# Variants of a nanobody designed against a TnsA domain protein

The target was a TnsA endonuclease N-terminal domain-containing protein from Rhodobacterales.

Target sequence: MKDNLIYRGPEPSHATRVPARRSKGSLRGSMVAMLPGFGRPRIIHFESALEYAFLCLMLVREDVHYIREQPPAISYVGTDGRPARHVFDFLVTRTDGERVAVAIKPMQRALKLNFASELEAVSAAVSKSFADRVLLVTDQHIDRVAASEAARKLAWSRPSLVEVTA

Starting nanobody, numbered sequentially: QWQLVESGGGLVQAGGSLRLSCTASGFTISTYAVGWYRQTAGNEREWVAFIGTNGTTFYADSVKGRFTISRDNAKNTVYLQMNSLKPEDTAVYYCAAWNLDDLRYSWGQGTPVTVSS

Predicted structure:
């Protein structure tokens, strides 16, 4: 009896970090997504158009089991020798069990910040209990046509509400 | 399946030029992001040049005006034209392309470049 009468919205996001103060001009939002590891539809937050594009590309794949946005922070020693913390944008678990920690950043900003070098320091601190490897994804790595097609596929095959908040 | 092979490295005098090649097999390089990186002993890999999926090019400040990245889709190859070479350009040069299917960069084996004074 309860299964037919209990209609619940999607599961809340499992993000571990309190959202930072909102930047002006940033695309932010949420979407309802379904993956084998969710058990039921779940809200996933994104903080940029690039994150949204990446999510769409991941969500149409047959080999993605689970995605967690803003997984727990990693403590590491920065390139300046000081203690620091890093929060990856996504942790992607594939159906074979491999976990990929993903940092997403526009190419121009990654170059300006020398982010690839900082991410190598973070990667050295990542334990296998957290992720098997680390990946940097930029706007220069994403095929925008493929991302648009993925977004359309998600909208047609399952109601995914993309809500953009300012 | 995805393979990248660098070639064109060697010994050159300061002020000289070399053209490095990064040839893809197992995929069509034309719409993929490809980067050139270099590494000296005991140091981390340094980004040098990048060509995005839409053909936009980017260069590290240390090589701007001297290096040019380009793509020849008919040969399934990305080039790095290196002009006005300096001894500090001495390194092993690597190319890498984004492999979306495996969620990783695919790297070549590297081609050594030595610039002597």
């Amino acid at each position: 009896m309860k299964d037919n009468l209990i209609y619940r919205g999607p599961e809340p996001s499992h993000a571990t970090r309190v959202p930072a103060r909102r930047s002006k001009g940033s695309l932010r939002g949420s979407m309802v997504a379904m993956l084998p590891g969710f058990g039921r539809p779940r809200i996933i937050h994104f903080e940029s158009a690039l994150e949204y594009a990446f999510l769409c590309l991941m969500l149409v794949r047959e080999d993605v089991h689970y995605i967690r946005e803003q997984p727990p922070a990693i403590s590491y020693v920065g390139t300046d020798g000081r203690p620091a913390r890093h929060v990856f944008d996504f942790l992607v678990t594939r159906t074979d069990g491999e976990r990929v920690a993903v940092a997403i950043k526009p190419m121009q900003r990654a170059l300006k910040l020398n982010f690839a070098s900082e991410l190598e320091a973070v990667s050295a601190a990542v334990s296998k209990s957290f992720a098997d490897r680390v990946l940097l994804v930029t706007d220069q790595h994403i095929d925008r046509v493929a991302a648009s097609e993925a977004a359309r596929k998600l909208a047609w095959s399952r109601p995914s509400l993309v809500e953009v908040t300012a | 399946q995805w393979q990248l092979v660098e070639s064109g490295g060697g010994l050159v005098q300061a002020g000289g030029s070399l053209r490095l090649s990064c040839t893809a097999s197992g995929f069509t390089i034309s719409t993929y992001a490809v980067g050139w990186y270099r590494q000296t002993a005991g140091n981390e890999r340094e980004w040098v040049a990048f060509i995005g999926t839409n053909g936009t090019t980017f260069y590290a400040d240390s090589v701007k005006g001297r290096f040019t990245i380009s793509r020849d889709n008919a040969k399934n190859t990305v080039y790095l034209q290196m002009n006005s070479l300096k001894p500090e350009d001495t390194a092993v040069y690597y190319c890498a392309a984004w492999n979306l299917d495996d969620l990783r960069y695919s790297w070549g084996q590297g081609t050594p470049v030595t610039v002597s004074s």

All structures and binding effects are computed estimates that only experiments could confirm.

## Alanine 33 to glutamine and phenylalanine 50 to tyrosine

In the starting design, the initial lead, binder Ala33 in CDR1 rested against target His141, and binder Phe50 in CDR2 against target Met107, Gln140 and His141. In this model, changing them to glutamine and tyrosine appeared to leave the binder far worse at binding. No reliable complex emerged. Larger, more polar side chains may have crowded this patch, but neither change was tested alone.

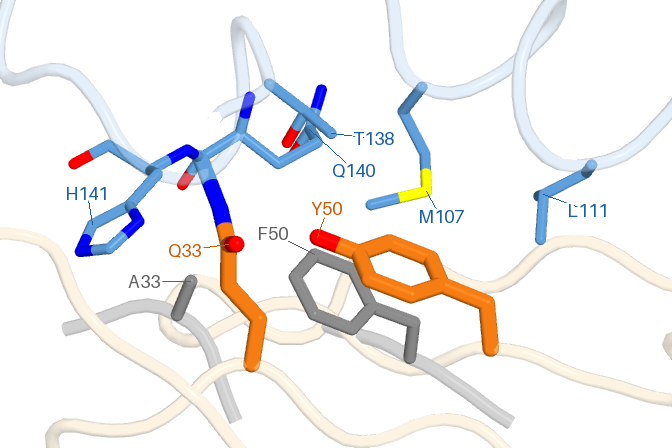
Alanine 33 to glutamine and phenylalanine 50 to tyrosine, with old side chains gray, new ones orange, and target residues including Met107, Gln140 and His141 blue. These views use one predicted model apiece and draw its polar contacts as dashes; the text counts only contacts that most of the models share.

## Arginine 104 to serine

Binder Arg104 in CDR3 formed a salt bridge with target Glu98 and lay against target Arg133 despite their like charges. With serine here, the binder was predicted to bind less strongly. Its placement was uncertain, and serine was probably too short to replace arginine's contacts.

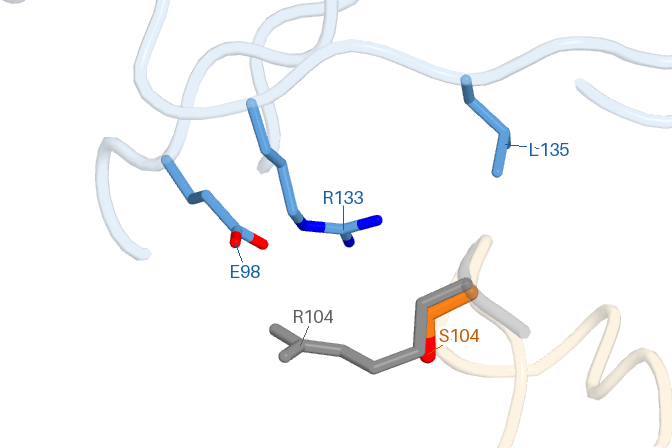
Arginine 104 to serine, with target Glu98, Arg133 and Leu135.

## Leucine 100 to glutamine

Binder Leu100 in CDR3 made a backbone hydrogen bond to target Arg61. Glutamine was modelled as a probable wash and was not kept. The bond persisted, although binder Leu103 lost contact with target Arg94. A backbone bond needs no particular side chain, which may explain the tolerance.

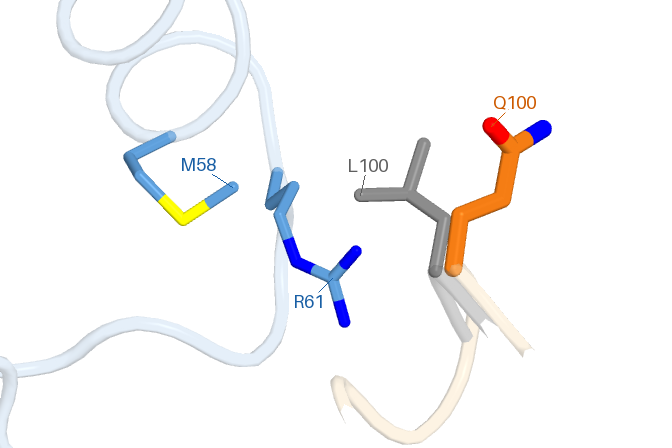
Leucine 100 to glutamine, with target Met58 and Arg61.

## Arginine 104 to tyrosine

Tyrosine replaced binder Arg104, the partner of target Glu98 and Arg133. Predicted binding deteriorated. The candidate had no well-defined position on the target, suggesting that a rigid, neutral ring substituted poorly for a long, flexible cation.

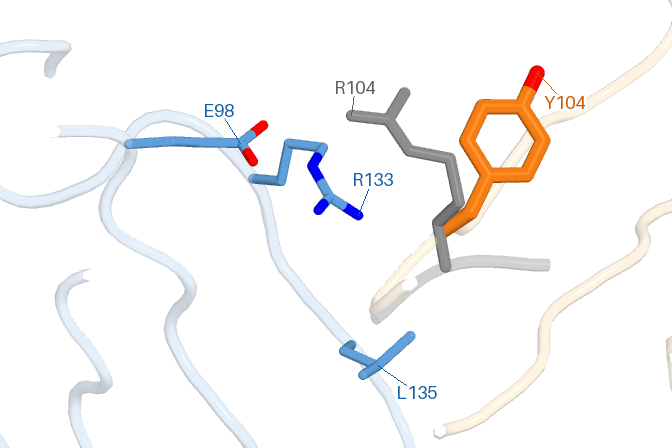
Arginine 104 to tyrosine, with target Glu98, Arg133 and Leu135.

## Phenylalanine 58 to isoleucine and arginine 104 to aspartate

Binder Phe58 in CDR2, which touched target Met107, Leu111 and Gln140, became isoleucine, while the binder's salt-bridging Arg104 became aspartate. In the model, the pair appeared to make binding far worse. No dependable structure resulted. Lost aromatic packing, repulsion from target Glu98, or both could have contributed.

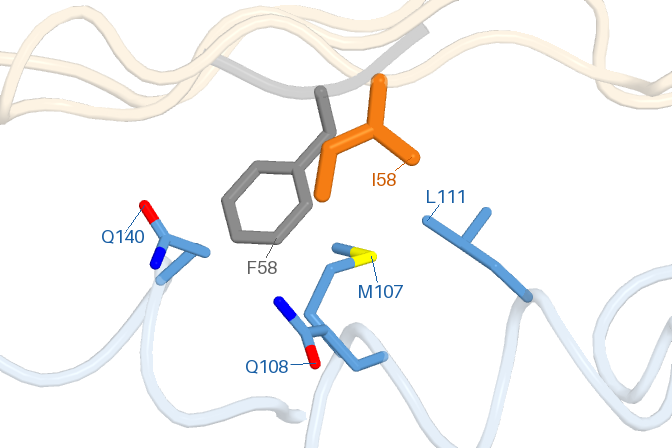
Phenylalanine 58 to isoleucine, with target Met107, Gln108, Leu111 and Gln140.

## Threonine 53 to glutamate

Binder Thr53 in CDR2 shared a backbone-to-backbone hydrogen bond with target Gln140. Given glutamate here, the binder was expected to bind far less strongly. It could not be placed with confidence, possibly because nearby target Asp143 repelled the added negative charge.

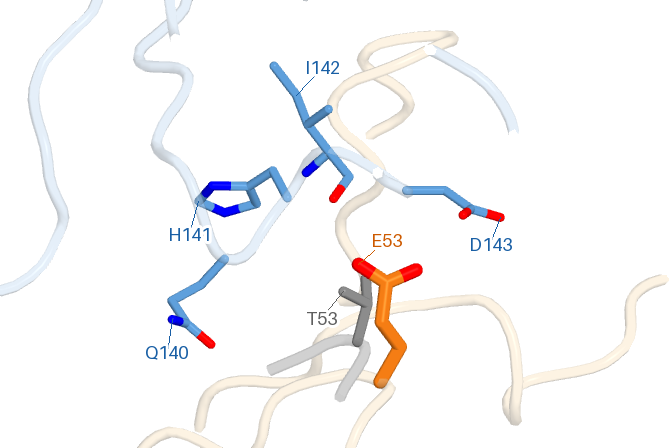
Threonine 53 to glutamate, overlaid on the current lead's pose, with target Gln140 through Asp143.

## Tryptophan 98 to threonine and leucine 100 to tryptophan

Binder Trp98 in CDR3 covered target Leu135, Val137 and His141, while binder Leu100 bonded to target Arg61. Changing them to threonine and tryptophan was computed to be a probable large impairment. Without a credible complex, the effect of shrinking one side chain could not be separated from that of enlarging the other.

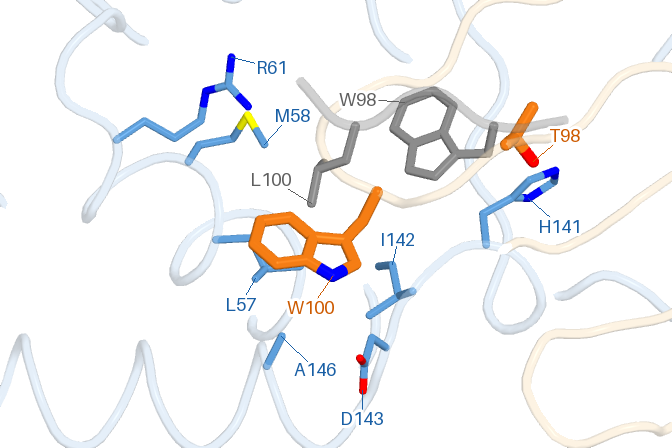
Tryptophan 98 to threonine and leucine 100 to tryptophan, overlaid on the current lead's pose, with target Met58, Arg61 and His141.

## Aspartate 102 to glutamate

Binder Asp102 in CDR3 made backbone hydrogen bonds to target Arg94 and Arg133. After the change to glutamate, predicted binding remained comparable, and the current lead stood. Both bonds survived, though binder Tyr105 lost its contacts with target His141. Keeping the charge and backbone bonds probably made the extra length tolerable.

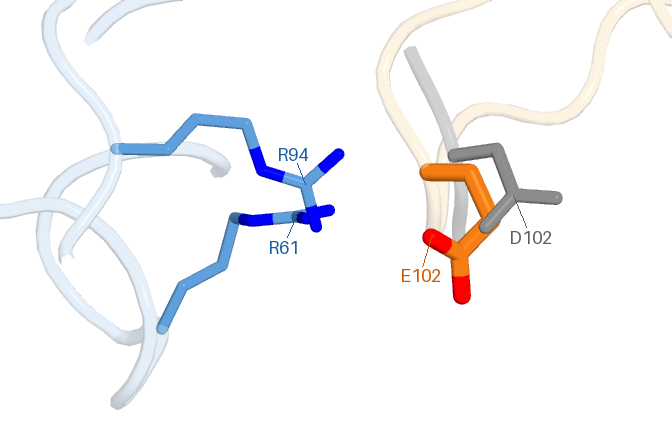
Aspartate 102 to glutamate, with target Arg61 and Arg94.

## Tryptophan 98 to tyrosine and leucine 103 to aspartate

Tyrosine replaced binder Trp98 beside target Leu135, Val137 and His141. Aspartate replaced binder Leu103 in CDR3, which nestled against target Met58, Arg61 and Arg94 and made a backbone hydrogen bond to target Arg133. The modelled candidate appeared far worse at binding. Its arrangement was unresolved. Putting a charge where leucine had packed was a plausible cause, although tyrosine's share remained unknown.

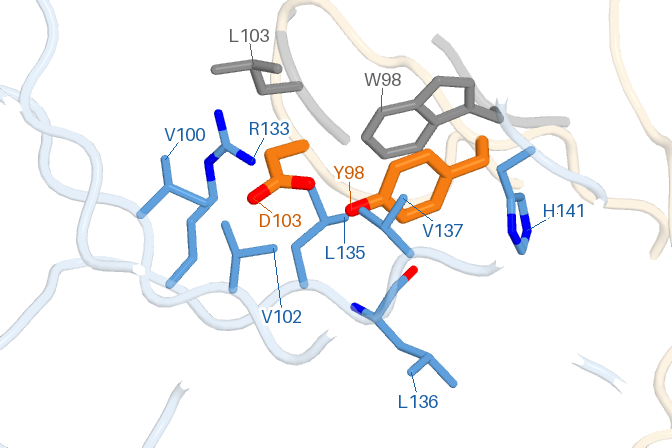
Tryptophan 98 to tyrosine and leucine 103 to aspartate, overlaid on the current lead's pose, with target Arg133, Leu135, Val137 and His141.

## Leucine 103 to isoleucine

Binder Leu103, against target Met58, Arg61 and Arg94, became its isomer isoleucine. This candidate was predicted to bind far less strongly. No convincing binding mode appeared. Isoleucine is similarly hydrophobic but branches nearer the backbone, so shape probably mattered.

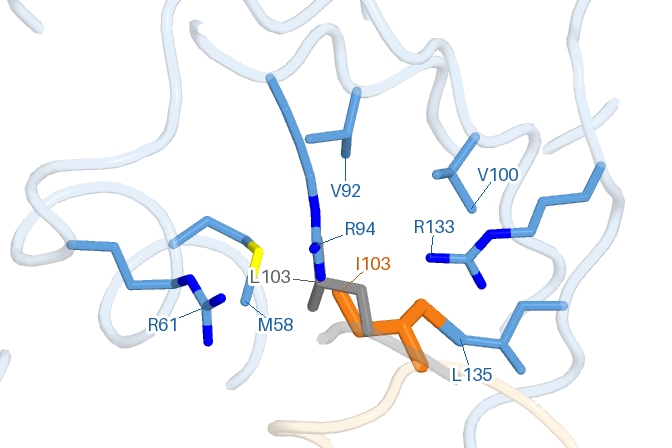
Leucine 103 to isoleucine, with target Met58, Arg61, Arg94 and Leu135.

## Aspartate 101 to asparagine

Binder Asp101 in CDR3 made backbone hydrogen bonds to target Arg61 and Arg94. For asparagine, the prediction was a probable wash, and it was not adopted. Only the bond to target Arg61 remained. Binder Leu100 gained contact with target Leu57, while binder Asp102 and Tyr105 lost interactions with target Arg133 and His141, respectively. The negative charge seemed dispensable.

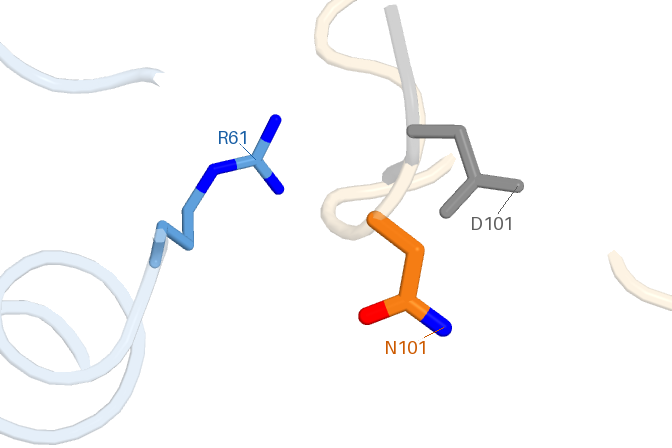
Aspartate 101 to asparagine, with target Arg61.

## Leucine 103 to valine

Valine replaced binder Leu103 beside target Met58, Arg61 and Arg94. Computed binding deteriorated sharply. No trustworthy complex was obtained. Valine branches like isoleucine and is shorter, again suggesting a need for leucine's shape and reach.

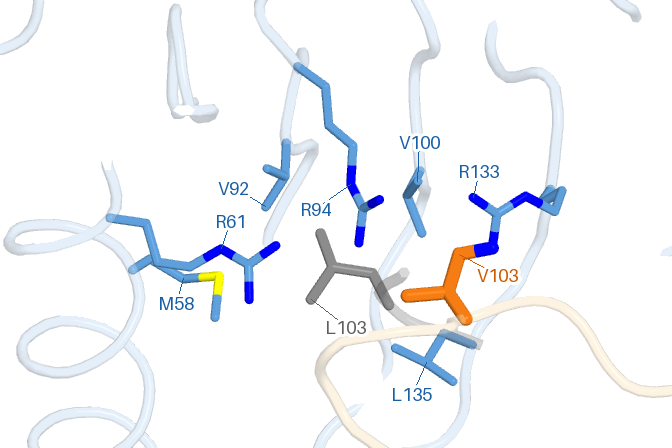
Leucine 103 to valine, with target Met58, Arg61, Arg94 and Leu135.

## Threonine 53 to isoleucine and threonine 56 to asparagine

In CDR2, binder Thr53 bonded to the backbone of target Gln140, a residue that binder Thr56 only grazed. In this model, changing them to isoleucine and asparagine appeared to leave the binder better at binding, and the candidate became the current lead.

Binder Ile53 kept the backbone bond and added packing against target His141, Ile142 and Asp143, while binder Asn56 hydrogen-bonded to target Gln140. Binder Leu100 also reached target Val137 and Ile142. These gains apparently outweighed losing the salt bridge to target Glu98 and hydrogen bonds from binder Asp102 and Tyr105. Neither change could be credited alone.

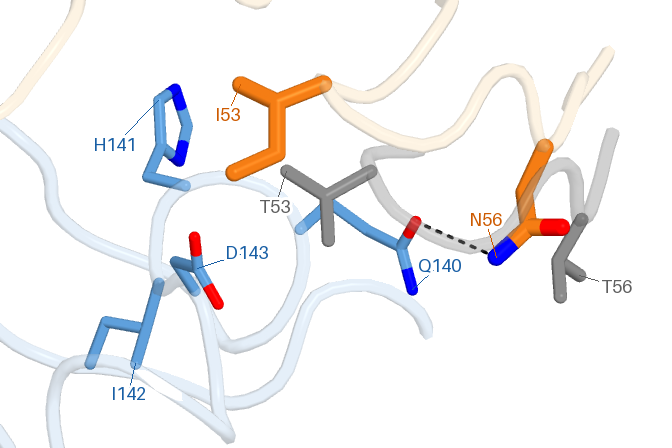
Threonine 53 to isoleucine and threonine 56 to asparagine, with target Gln140 through Asp143.

## Aspartate 101 to serine

In the current lead, binder Asp101 made a backbone hydrogen bond to target Arg61. With serine, the binder was predicted to bind more strongly, and the change was carried forward. The bond remained, and binder Leu100 exchanged contact with target Ile142 for target Met58. Since asparagine had removed the charge without benefit in the earlier lead, serine's small size may have helped the loop settle.

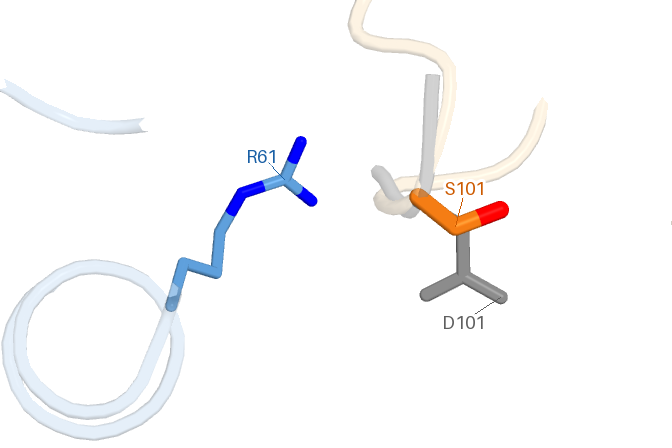
Aspartate 101 to serine, with target Arg61.

## Arginine 104 to threonine

Binder Arg104 now leaned on target Arg133 without a salt bridge. Threonine was modelled as a probable impairment and was dropped. It hydrogen-bonded to target Arg133 in place of the packing, and binder Arg45 lost a backbone hydrogen bond to target Ser117. Arginine's value therefore seemed to include its long packing surface.

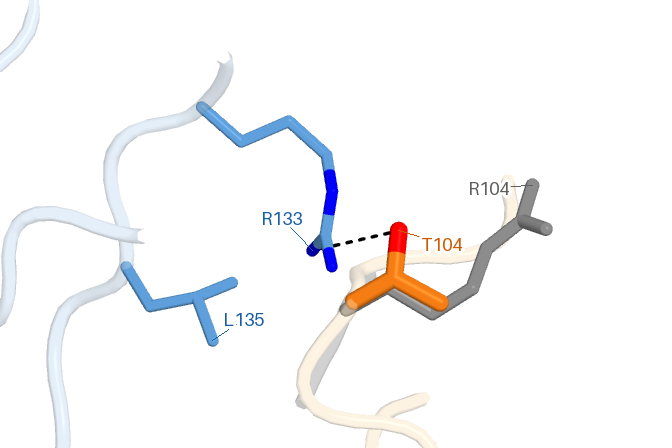
Arginine 104 to threonine, with target Arg133 and Leu135.

## Leucine 103 to tyrosine

Binder Leu103 now contacted target Met58, Arg94 and Leu135. After the change to tyrosine, predicted binding deteriorated, so leucine stayed. Tyrosine kept the backbone bond to target Arg133 and gained target Arg61 and Val100 as neighbours, but left target Leu135. Binder Asp102 and Arg45 lost backbone hydrogen bonds, suggesting that the larger ring disturbed the surrounding fit.

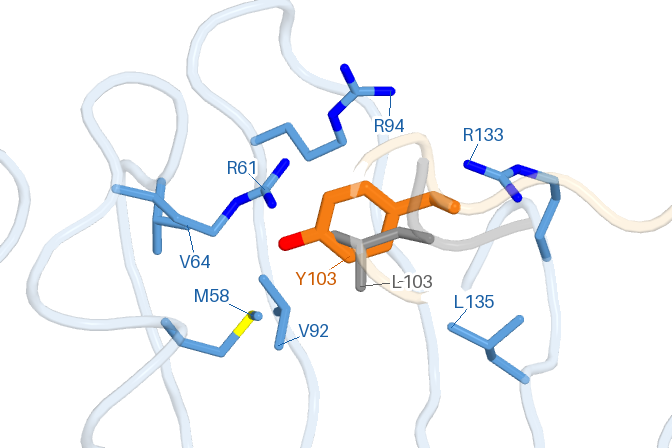
Leucine 103 to tyrosine, with target Met58, Arg61, Arg94 and Arg133.

## Tryptophan 98 to methionine

Binder Trp98 still lay across target Leu135, Val137 and His141. In the model, methionine appeared to leave the binder far better at binding, and this candidate became the current lead. Binder Met98 touched only target His141, and binder Arg45, Leu100 and Leu103 also lost interactions. The contacts did not explain the gain, though a slimmer, flexible side chain may have relieved crowding.

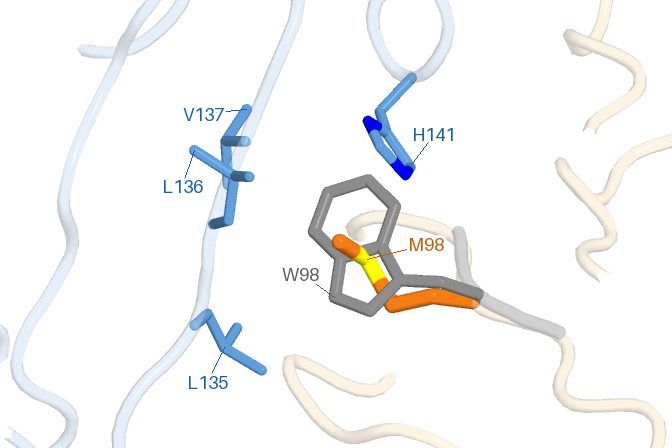
Tryptophan 98 to methionine, with target Leu135, Leu136, Val137 and His141.

## The combined changes

The best design carried threonine 53 to isoleucine, threonine 56 to asparagine, tryptophan 98 to methionine and aspartate 101 to serine. It was predicted to bind far better than the start, through a confidently modelled interface that again included the salt bridge to target Glu98.

Final sequence: QWQLVESGGGLVQAGGSLRLSCTASGFTISTYAVGWYRQTAGNEREWVAFIGINGNTFYADSVKGRFTISRDNAKNTVYLQMNSLKPEDTAVYYCAAMNLSDLRYSWGQGTPVTVSS

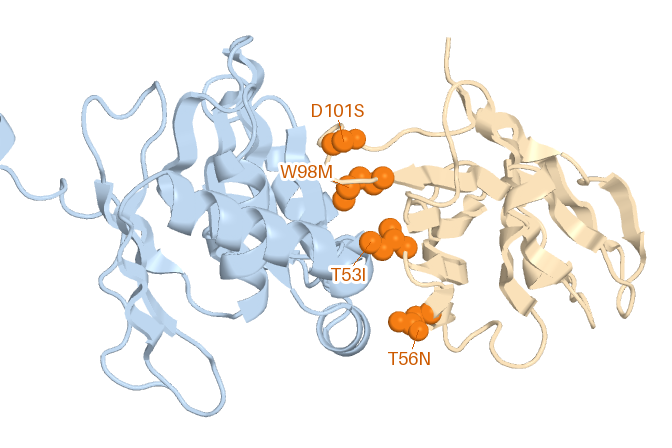
The final complex, with the target pale blue, the binder pale orange and side chains that differ from the start as orange spheres.

The predictions favored a binder that covered two target patches. At the first, aromatic binder residues Trp47, Phe50 and Phe58 together covered the target helix bearing Met107 and Leu111, while small Ala33 and flexible Met98 of the binder met target His141. Hydrophobic Ile53 and hydrogen-bonding Asn56 of the binder were favored as a pair along target Gln140 through Asp143.

At the second, binder positions 100 to 102 held target Arg61 and Arg94 through backbone bonds and tolerated some substitution, with serine preferred at 101. Binder position 103 called for leucine against target Met58, Arg61 and Leu135, and position 104 for arginine beside target Glu98 and Arg133.

On the binder, the predictions argued against glutamate at 53, β-branched residues or tyrosine at 103, and short polar residues or tyrosine at 104. Enlarging positions 33 and 50 or removing the ring at 58 also looked unfavorable, but was tested only in paired changes.